# Nanobody variants against a DUF2237 protein

The target is a DUF2237 domain-containing protein from Halobacteriales: MTDEPDRNVYGTELRPCSAEPETGFLRDGHCRHLRRDPGRHEVCAVLTEEFLQFSKSQGNDLMTPQPELDFPGLEPGDRWCLCLPRWIEAREAGHAPRIVLEATHERVLDEIDPDTLREYEFDPRDESD

The starting nanobody, numbered sequentially along its chain: QLQLVESGGGLVQPGGSLRLSCEASGFTFSEYYMGWYRQAPGKQRELVAFIDIDGHTVYADSVKGRFTISRDNAKNTVYLQMNSLRPEDTAIYYCATIYGEPPMDDITKLYWGKGTPVTVSS

Structure prediction before any mutation:
Amino acid sequence: MTDEPDRNVYGTELRPCSAEPETGFLRDGHCRHLRRDPGRHEVCAVLTEEFLQFSKSQGNDLMTPQPELDFPGLEPGDRWCLCLPRWIEAREAGHAPRIVLEATHERVLDEIDPDTLREYEFDPRDESD
Amino acid sequence: QLQLVESGGGLVQPGGSLRLSCEASGFTFSEYYMGWYRQAPGKQRELVAFIDIDGHTVYADSVKGRFTISRDNAKNTVYLQMNSLRPEDTAIYYCATIYGEPPMDDITKLYWGKGTPVTVSS
């Protein structure tokens, strides 16, 4: 059985989101779309302190390490395949982090229009300044 | 009790083959994703191959064309056929499943077996 590669929001091959921390539903660094991933770990986000604190307040604690789950705890600046509903929740509250569009799965366009996604695009040139 | 028991590892010469098996219990095997991961000394654990409930597979680029994952739902067993083995394939190989709770968890629960060592050396 041969399946098509996952595609990003540009319709090109899905790029890796993060190998350190190793992210994704499969812990393979990719924000893949999987039929039985109800959280839809499809948004490659560049985390901020603001988002991490907000998401924790909503029951999504990404900062505390959980060694039994091989989860190291996340820090500002880390890239992570966020669950799509958690990113939307943050956006509606004014706390959404920027996203790496080349590493974000095209299926997010089922819920979010392209202009909205571009508003949150992470520009790596801003980090090098 | 979720349990994953790997077998079939060993010492093999470059170019050789091994077949790993993982017998699973404590969950409804046919409804879960199964995978093989590996960890070489001093390296981060990495995905080798993955198979979902519909038979869709994902392979690491380093093993495409050489390794084949398959599953037998009647035997609750996932397999990894490893051909054309290279010294770089030396690692402990872990059978894993993704076992999850509520739909909005950003943290995926991967449950691992104890691993089976594979050494590729002349």

All structures and binding outcomes here are computed predictions, not experimental measurements.

## Proline 103 to leucine, threonine 108 to valine

In the binder's CDR3, Pro103 grazes target Pro38 and Gly39, while Thr108 hydrogen-bonds to the backbone of target Phe25. Given these mutations, the model would expect essentially unaltered binding, so the start remains the running best. Leu103 stays peripheral. Val108 loses that bond but rests against target Phe25 and His41, suggesting that a threonine-like shape can suffice.

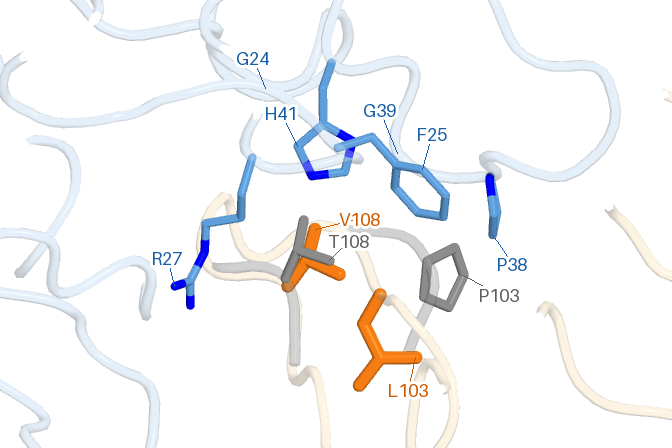
Threonine 108 to valine and proline 103 to leucine (old side chains gray, new orange), with target Phe25, Gly39 and His41 in blue. These views use one predicted model apiece and draw its polar contacts as dashes; some don't hold up in repeat predictions, and the text doesn't count them.

## Glycine 100 to threonine, aspartate 105 to leucine, leucine 110 to isoleucine

In CDR3, Gly100 has no lasting contact, Asp105 bonds through its backbone to target His41, and Leu110 meets target Arg27. The predicted result is an improvement, and all three mutations carry forward. The earlier contacts persist, while Thr100 reaches target Phe25 and Leu105 covers target Pro38. Added nonpolar contact may explain the gain, though no mutation is tested alone.

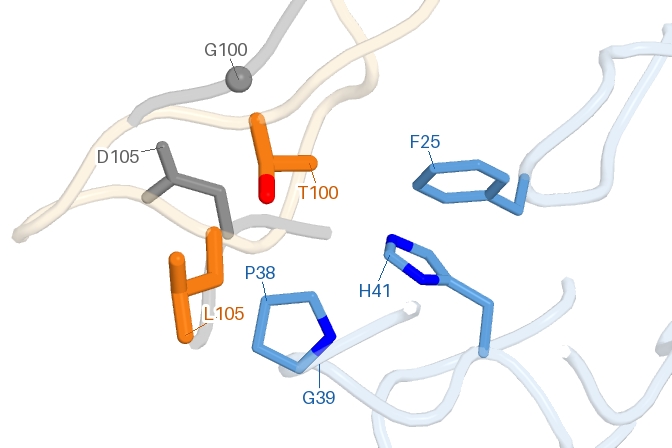
Aspartate 105 to leucine and glycine 100 to threonine, with target Phe25 and Pro38.

## Glycine 55 to arginine, leucine 105 to asparagine

Gly55 in CDR2 has no stable partner, while binder Leu105 lies against target Pro38. The model flags this design as probably tighter, making it the running best. Arg55 finds no partner either, and Asn105 gives up the Pro38 contact. Neighboring Asp106 shifts its contacts, gaining target Leu62 and Leu82 but losing bonds to His41 and Arg86. These trades do not clearly explain the gain.

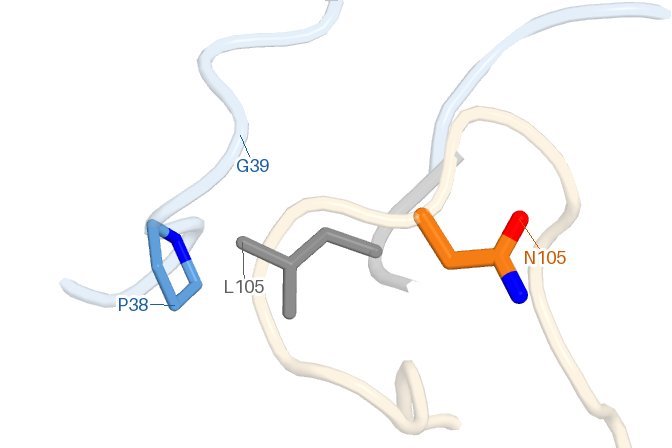
Leucine 105 to asparagine, with target Pro38 and Gly39.

## Tyrosine 33 to aspartate

Tyr33 in CDR1 touches target Phe25 and Arg36 and hydrogen-bonds to the arginine's backbone. Our model estimates that the mutation boosts binding, and it is kept. Asp33 leaves Phe25 but forms a salt bridge with Arg36, replacing one from binder Asp54. A negative charge beside this arginine appears more useful than an aromatic ring.

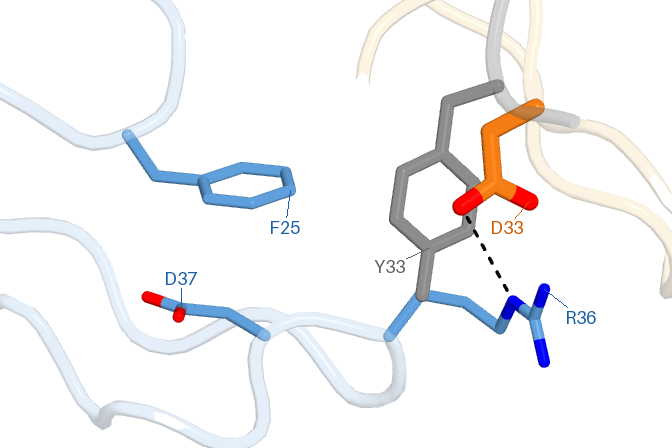
Tyrosine 33 to aspartate, with target Phe25 and Arg36.

## Valine 58 to arginine, aspartate 106 to isoleucine, isoleucine 107 to serine

Val58 in CDR2 touches target Leu26 and Arg32. In CDR3, Asp106 hydrogen-bonds to target His41, Asn60 and Cys83, and Ile107 sits against target Leu62, Leu69 and Phe71. Predicted binding strength seems far lower than for the running best, which stands. Arg58 pairs with target Asp6 but brings positive charge near Arg32, Ile106 loses all three bonds, and Ser107 nearly leaves the hydrophobic patch. Any of these could contribute.

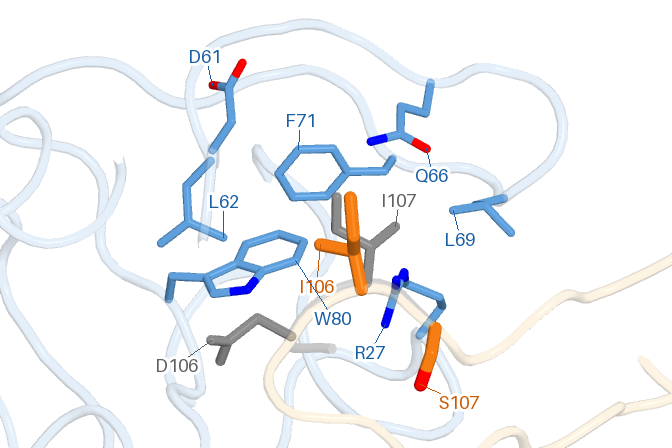
Aspartate 106 to isoleucine and isoleucine 107 to serine, with target Leu62, Leu69 and Phe71.

## Threonine 100 to arginine, aspartate 106 to threonine

Binder Thr100 rests on target Phe25, and Asp106 bonds to the backbone of target Cys83. In the model, these mutations may render the binder less potent, and neither is kept. Arg100 approaches target Arg36, while Thr106 holds target His41 and Asn60 but loses Cys83. Repulsion between the arginines is one plausible cause.

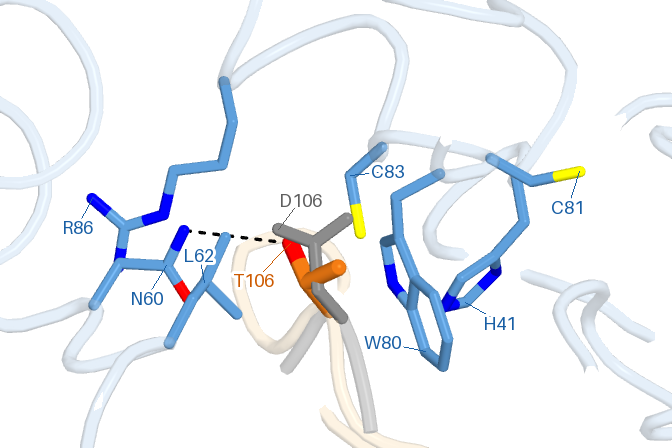
Aspartate 106 to threonine, with target His41, Asn60 and Cys83.

## Arginine 55 to phenylalanine, tyrosine 59 to proline, aspartate 106 to glutamate

In CDR2, Arg55 lacks a steady partner and Tyr59 brushes target Arg32. Binder Asp106 bonds to target His41, Asn60 and Cys83. Given these mutations, the model would expect little change in binding, and the running best stays. Phe55 and Pro59 make no lasting contact. The longer Glu106 trades Asn60 for a bond to target Trp80, possibly an even exchange.

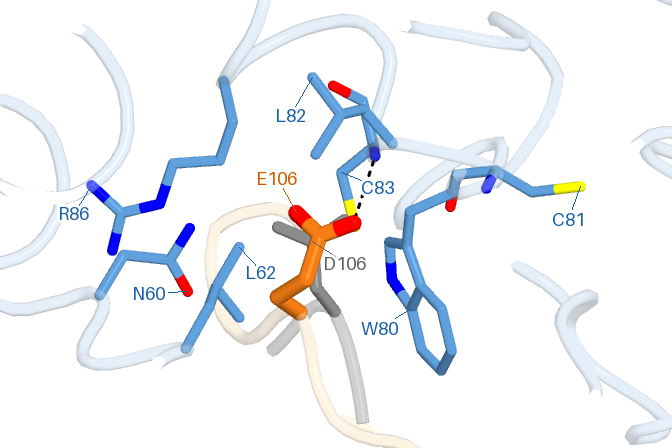
Aspartate 106 to glutamate, with target Asn60, Trp80 and Cys83.

## Threonine 108 to histidine

Binder Thr108 lies against target Phe25 and hydrogen-bonds to it and to target Arg27. The prediction is a setback, so threonine stays. His108 keeps the same contacts, which leaves the loss without an obvious cause. Its larger ring may disturb the loop, since binder Asn105 loses its bond to target His41.

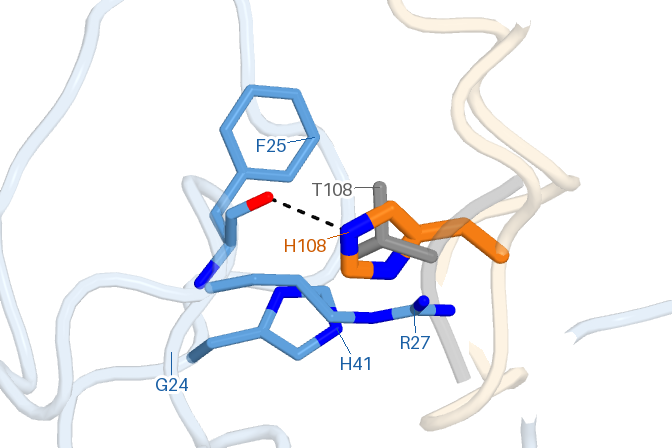
Threonine 108 to histidine, with target Phe25, Arg27 and His41.

## Glutamate 31 to glycine, aspartate 106 to asparagine

Glu31 in CDR1 skims target Arg36, while binder Asp106 bonds to target His41, Asn60 and Cys83. The model flags this design as probably indistinguishable from the running best, and it is not adopted. Gly31 remains marginal. Asn106 swaps Asn60 for the backbone of target Cys81, suggesting that this position does not require a negative charge.

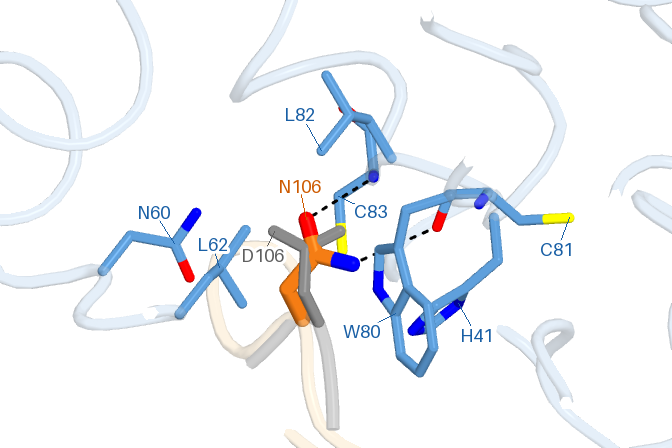
Aspartate 106 to asparagine, with target Asn60, Cys81 and Cys83.

## Threonine 100 to asparagine, isoleucine 107 to glycine, isoleucine 110 to phenylalanine

Binder Thr100 and Ile110 touch target Phe25 and Arg27 respectively, and Ile107 covers target Leu62, Leu69 and Phe71. Our model estimates that the mutations diminish binding, and they are dropped. Asn100 and Phe110 retain those partners, but Gly107 has no side chain to cover the patch. That lost packing probably contributes.

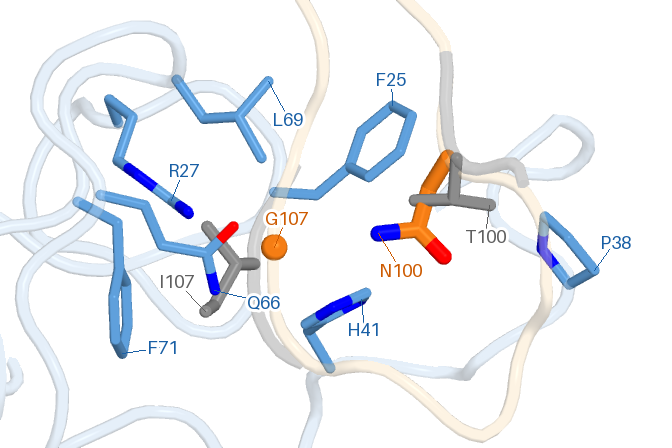
Isoleucine 107 to glycine and threonine 100 to asparagine, with target Phe25, Leu69 and Phe71.

## Histidine 56 to isoleucine, threonine 108 to phenylalanine

His56 in CDR2 touches target Met1 and hydrogen-bonds to target Arg35, while binder Thr108 bonds to target Phe25 and Arg27. Modelled binding seems weaker than for the running best, which is retained. Ile56 only grazes its partners, and Phe108 packs more widely but makes neither bond. Lost polar contacts and extra bulk may both matter.

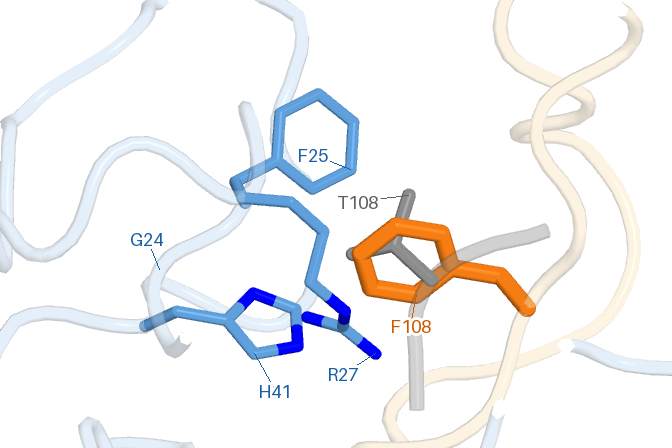
Threonine 108 to phenylalanine, with target Phe25, Arg27 and His41.

## Threonine 100 to tyrosine

Binder Thr100 contacts only target Phe25. Tyrosine is predicted to leave the binder about equally potent, so threonine remains. The ring additionally reaches target Pro38, Gly39, His41 and Cys83, while binder Asn105 loses its His41 bond. There seems to be room for bulk here, but more contact need not mean tighter predicted binding.

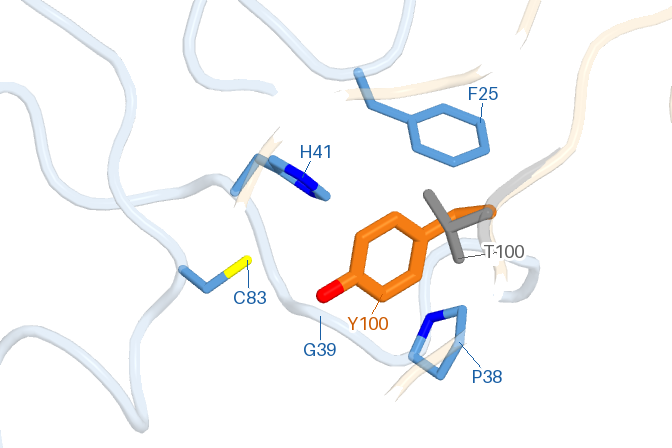
Threonine 100 to tyrosine, with target Phe25, Pro38, His41 and Cys83.

## Phenylalanine 50 to tryptophan, asparagine 105 to serine

Phe50 in CDR2 leans on target Leu26 and Leu34, and the backbone of binder Asn105 bonds to target His41. Given these mutations, the model would expect diminished binding, so neither carries forward. Ser105 keeps its bond, but Trp50 touches only Leu26 and binder Asp106 loses its own His41 bond. A poorer ring fit or a shifted CDR3 could be responsible.

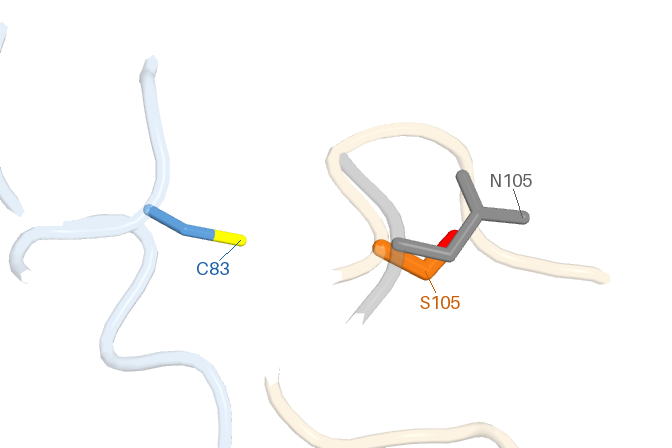
Asparagine 105 to serine, with target Cys83.

## Methionine 104 to leucine, asparagine 105 to leucine, aspartate 106 to serine

In CDR3, Met104 brushes target Arg86, Asn105 bonds to target His41, and Asp106 engages target His41, Asn60, Leu62, Leu82 and Cys83. The predicted result is an improvement, and this design becomes the running best. Leu104 makes only light contact, Leu105 adds packing against target Pro38 and Gly39, and Ser106 keeps just the His41 and Asn60 bonds. An earlier gain came with removing Leu105, so its value may depend on its neighbors.

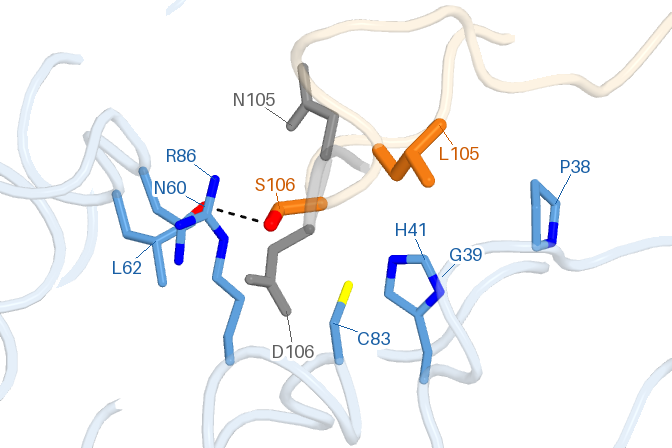
Aspartate 106 to serine and asparagine 105 to leucine, with target Pro38, Gly39, His41 and Asn60.

## Phenylalanine 50 to tyrosine, threonine 108 to glutamine

Binder Phe50 now touches target Leu26, and Thr108 still bonds to the backbone of target Phe25. The model flags this pair as probably looser than the running best, and it is set aside. Tyr50 adds target Phe25 and Leu34, but Gln108 loses the Phe25 bond and nearby CDR3 residues shed contacts. The longer glutamine may displace the loop, though its effect is not isolated.

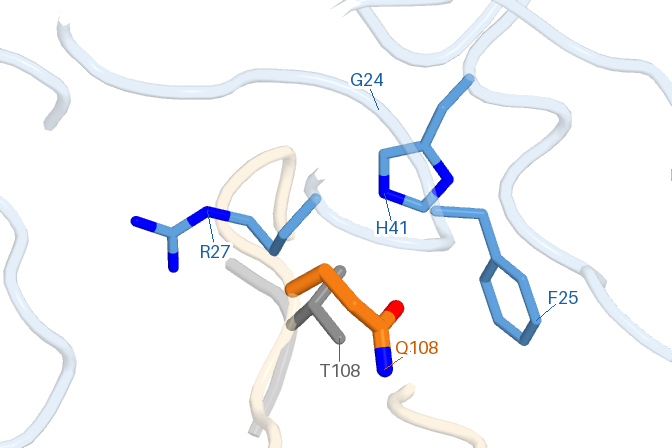
Threonine 108 to glutamine, with target Phe25 and Arg27.

## Threonine 100 to asparagine

Binder Thr100 sits against the ring of target Phe25. Our model estimates that asparagine weakens binding, so it is not kept. Asn100 still touches the ring, but binder Leu105 loses target Pro38 and Ser106 loses target His41. The amide may suit this nonpolar surface less well and unsettle the loop.

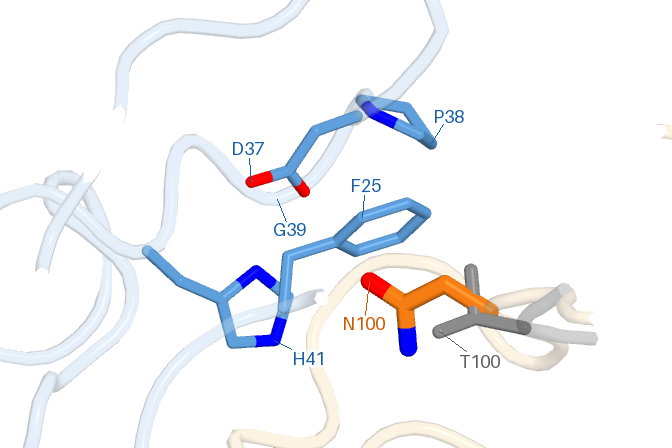
Threonine 100 to asparagine, with target Phe25, Pro38 and His41.

## Isoleucine 107 to methionine

Binder Ile107 nestles against target Leu69 and Phe71. Predicted binding for the methionine variant seems weaker than for the running best, so isoleucine stays. Met107 touches the same residues, so contacts alone do not explain the loss. A stiffer, branched side chain may cost less to hold in place.

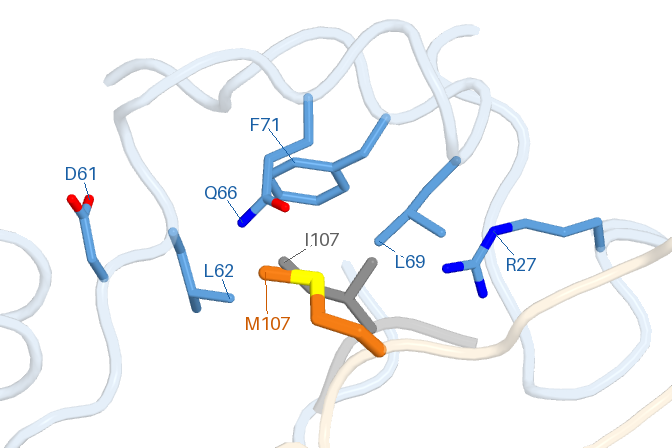
Isoleucine 107 to methionine, with target Leu69 and Phe71.

## The resulting nanobody

The overall best design differs from the start by Asp33, Arg55, Thr100, Leu104, Leu105, Ser106 and Ile110. It is predicted to bind far better, with a confidently modelled interface.

Its sequence: QLQLVESGGGLVQPGGSLRLSCEASGFTFSEYDMGWYRQAPGKQRELVAFIDIDRHTVYADSVKGRFTISRDNAKNTVYLQMNSLRPEDTAIYYCATIYTEPPLLSITKIYWGKGTPVTVSS

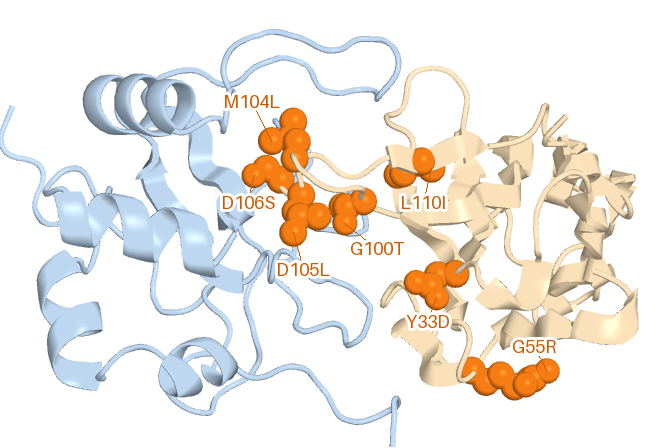
The whole complex, with the target pale blue, the binder pale orange and side chains that differ from the start as orange spheres.

## What this target wants

The predictions favor an interface carried largely by binder CDR3 residues 105 to 108. Position 107 prefers isoleucine against target Leu69 and Phe71. Position 108 suits a small branched side chain beside target Phe25, threonine or apparently valine. Position 106 accepts several hydrogen-bonding residues, and the best combination places serine there after Leu104 and Leu105, with backbone bonds to target His41. Elsewhere, position 100 takes threonine or tyrosine against target Phe25, and position 33 favors aspartate opposite target Arg36.

Single mutations argue against binder Asn100, Met107 and His108. Less certainly, since other mutations accompany them, the predictions also disfavor glycine or serine at 107, phenylalanine or glutamine at 108, isoleucine at 106, larger rings at 50, and arginines placed near target Arg32 or Arg36.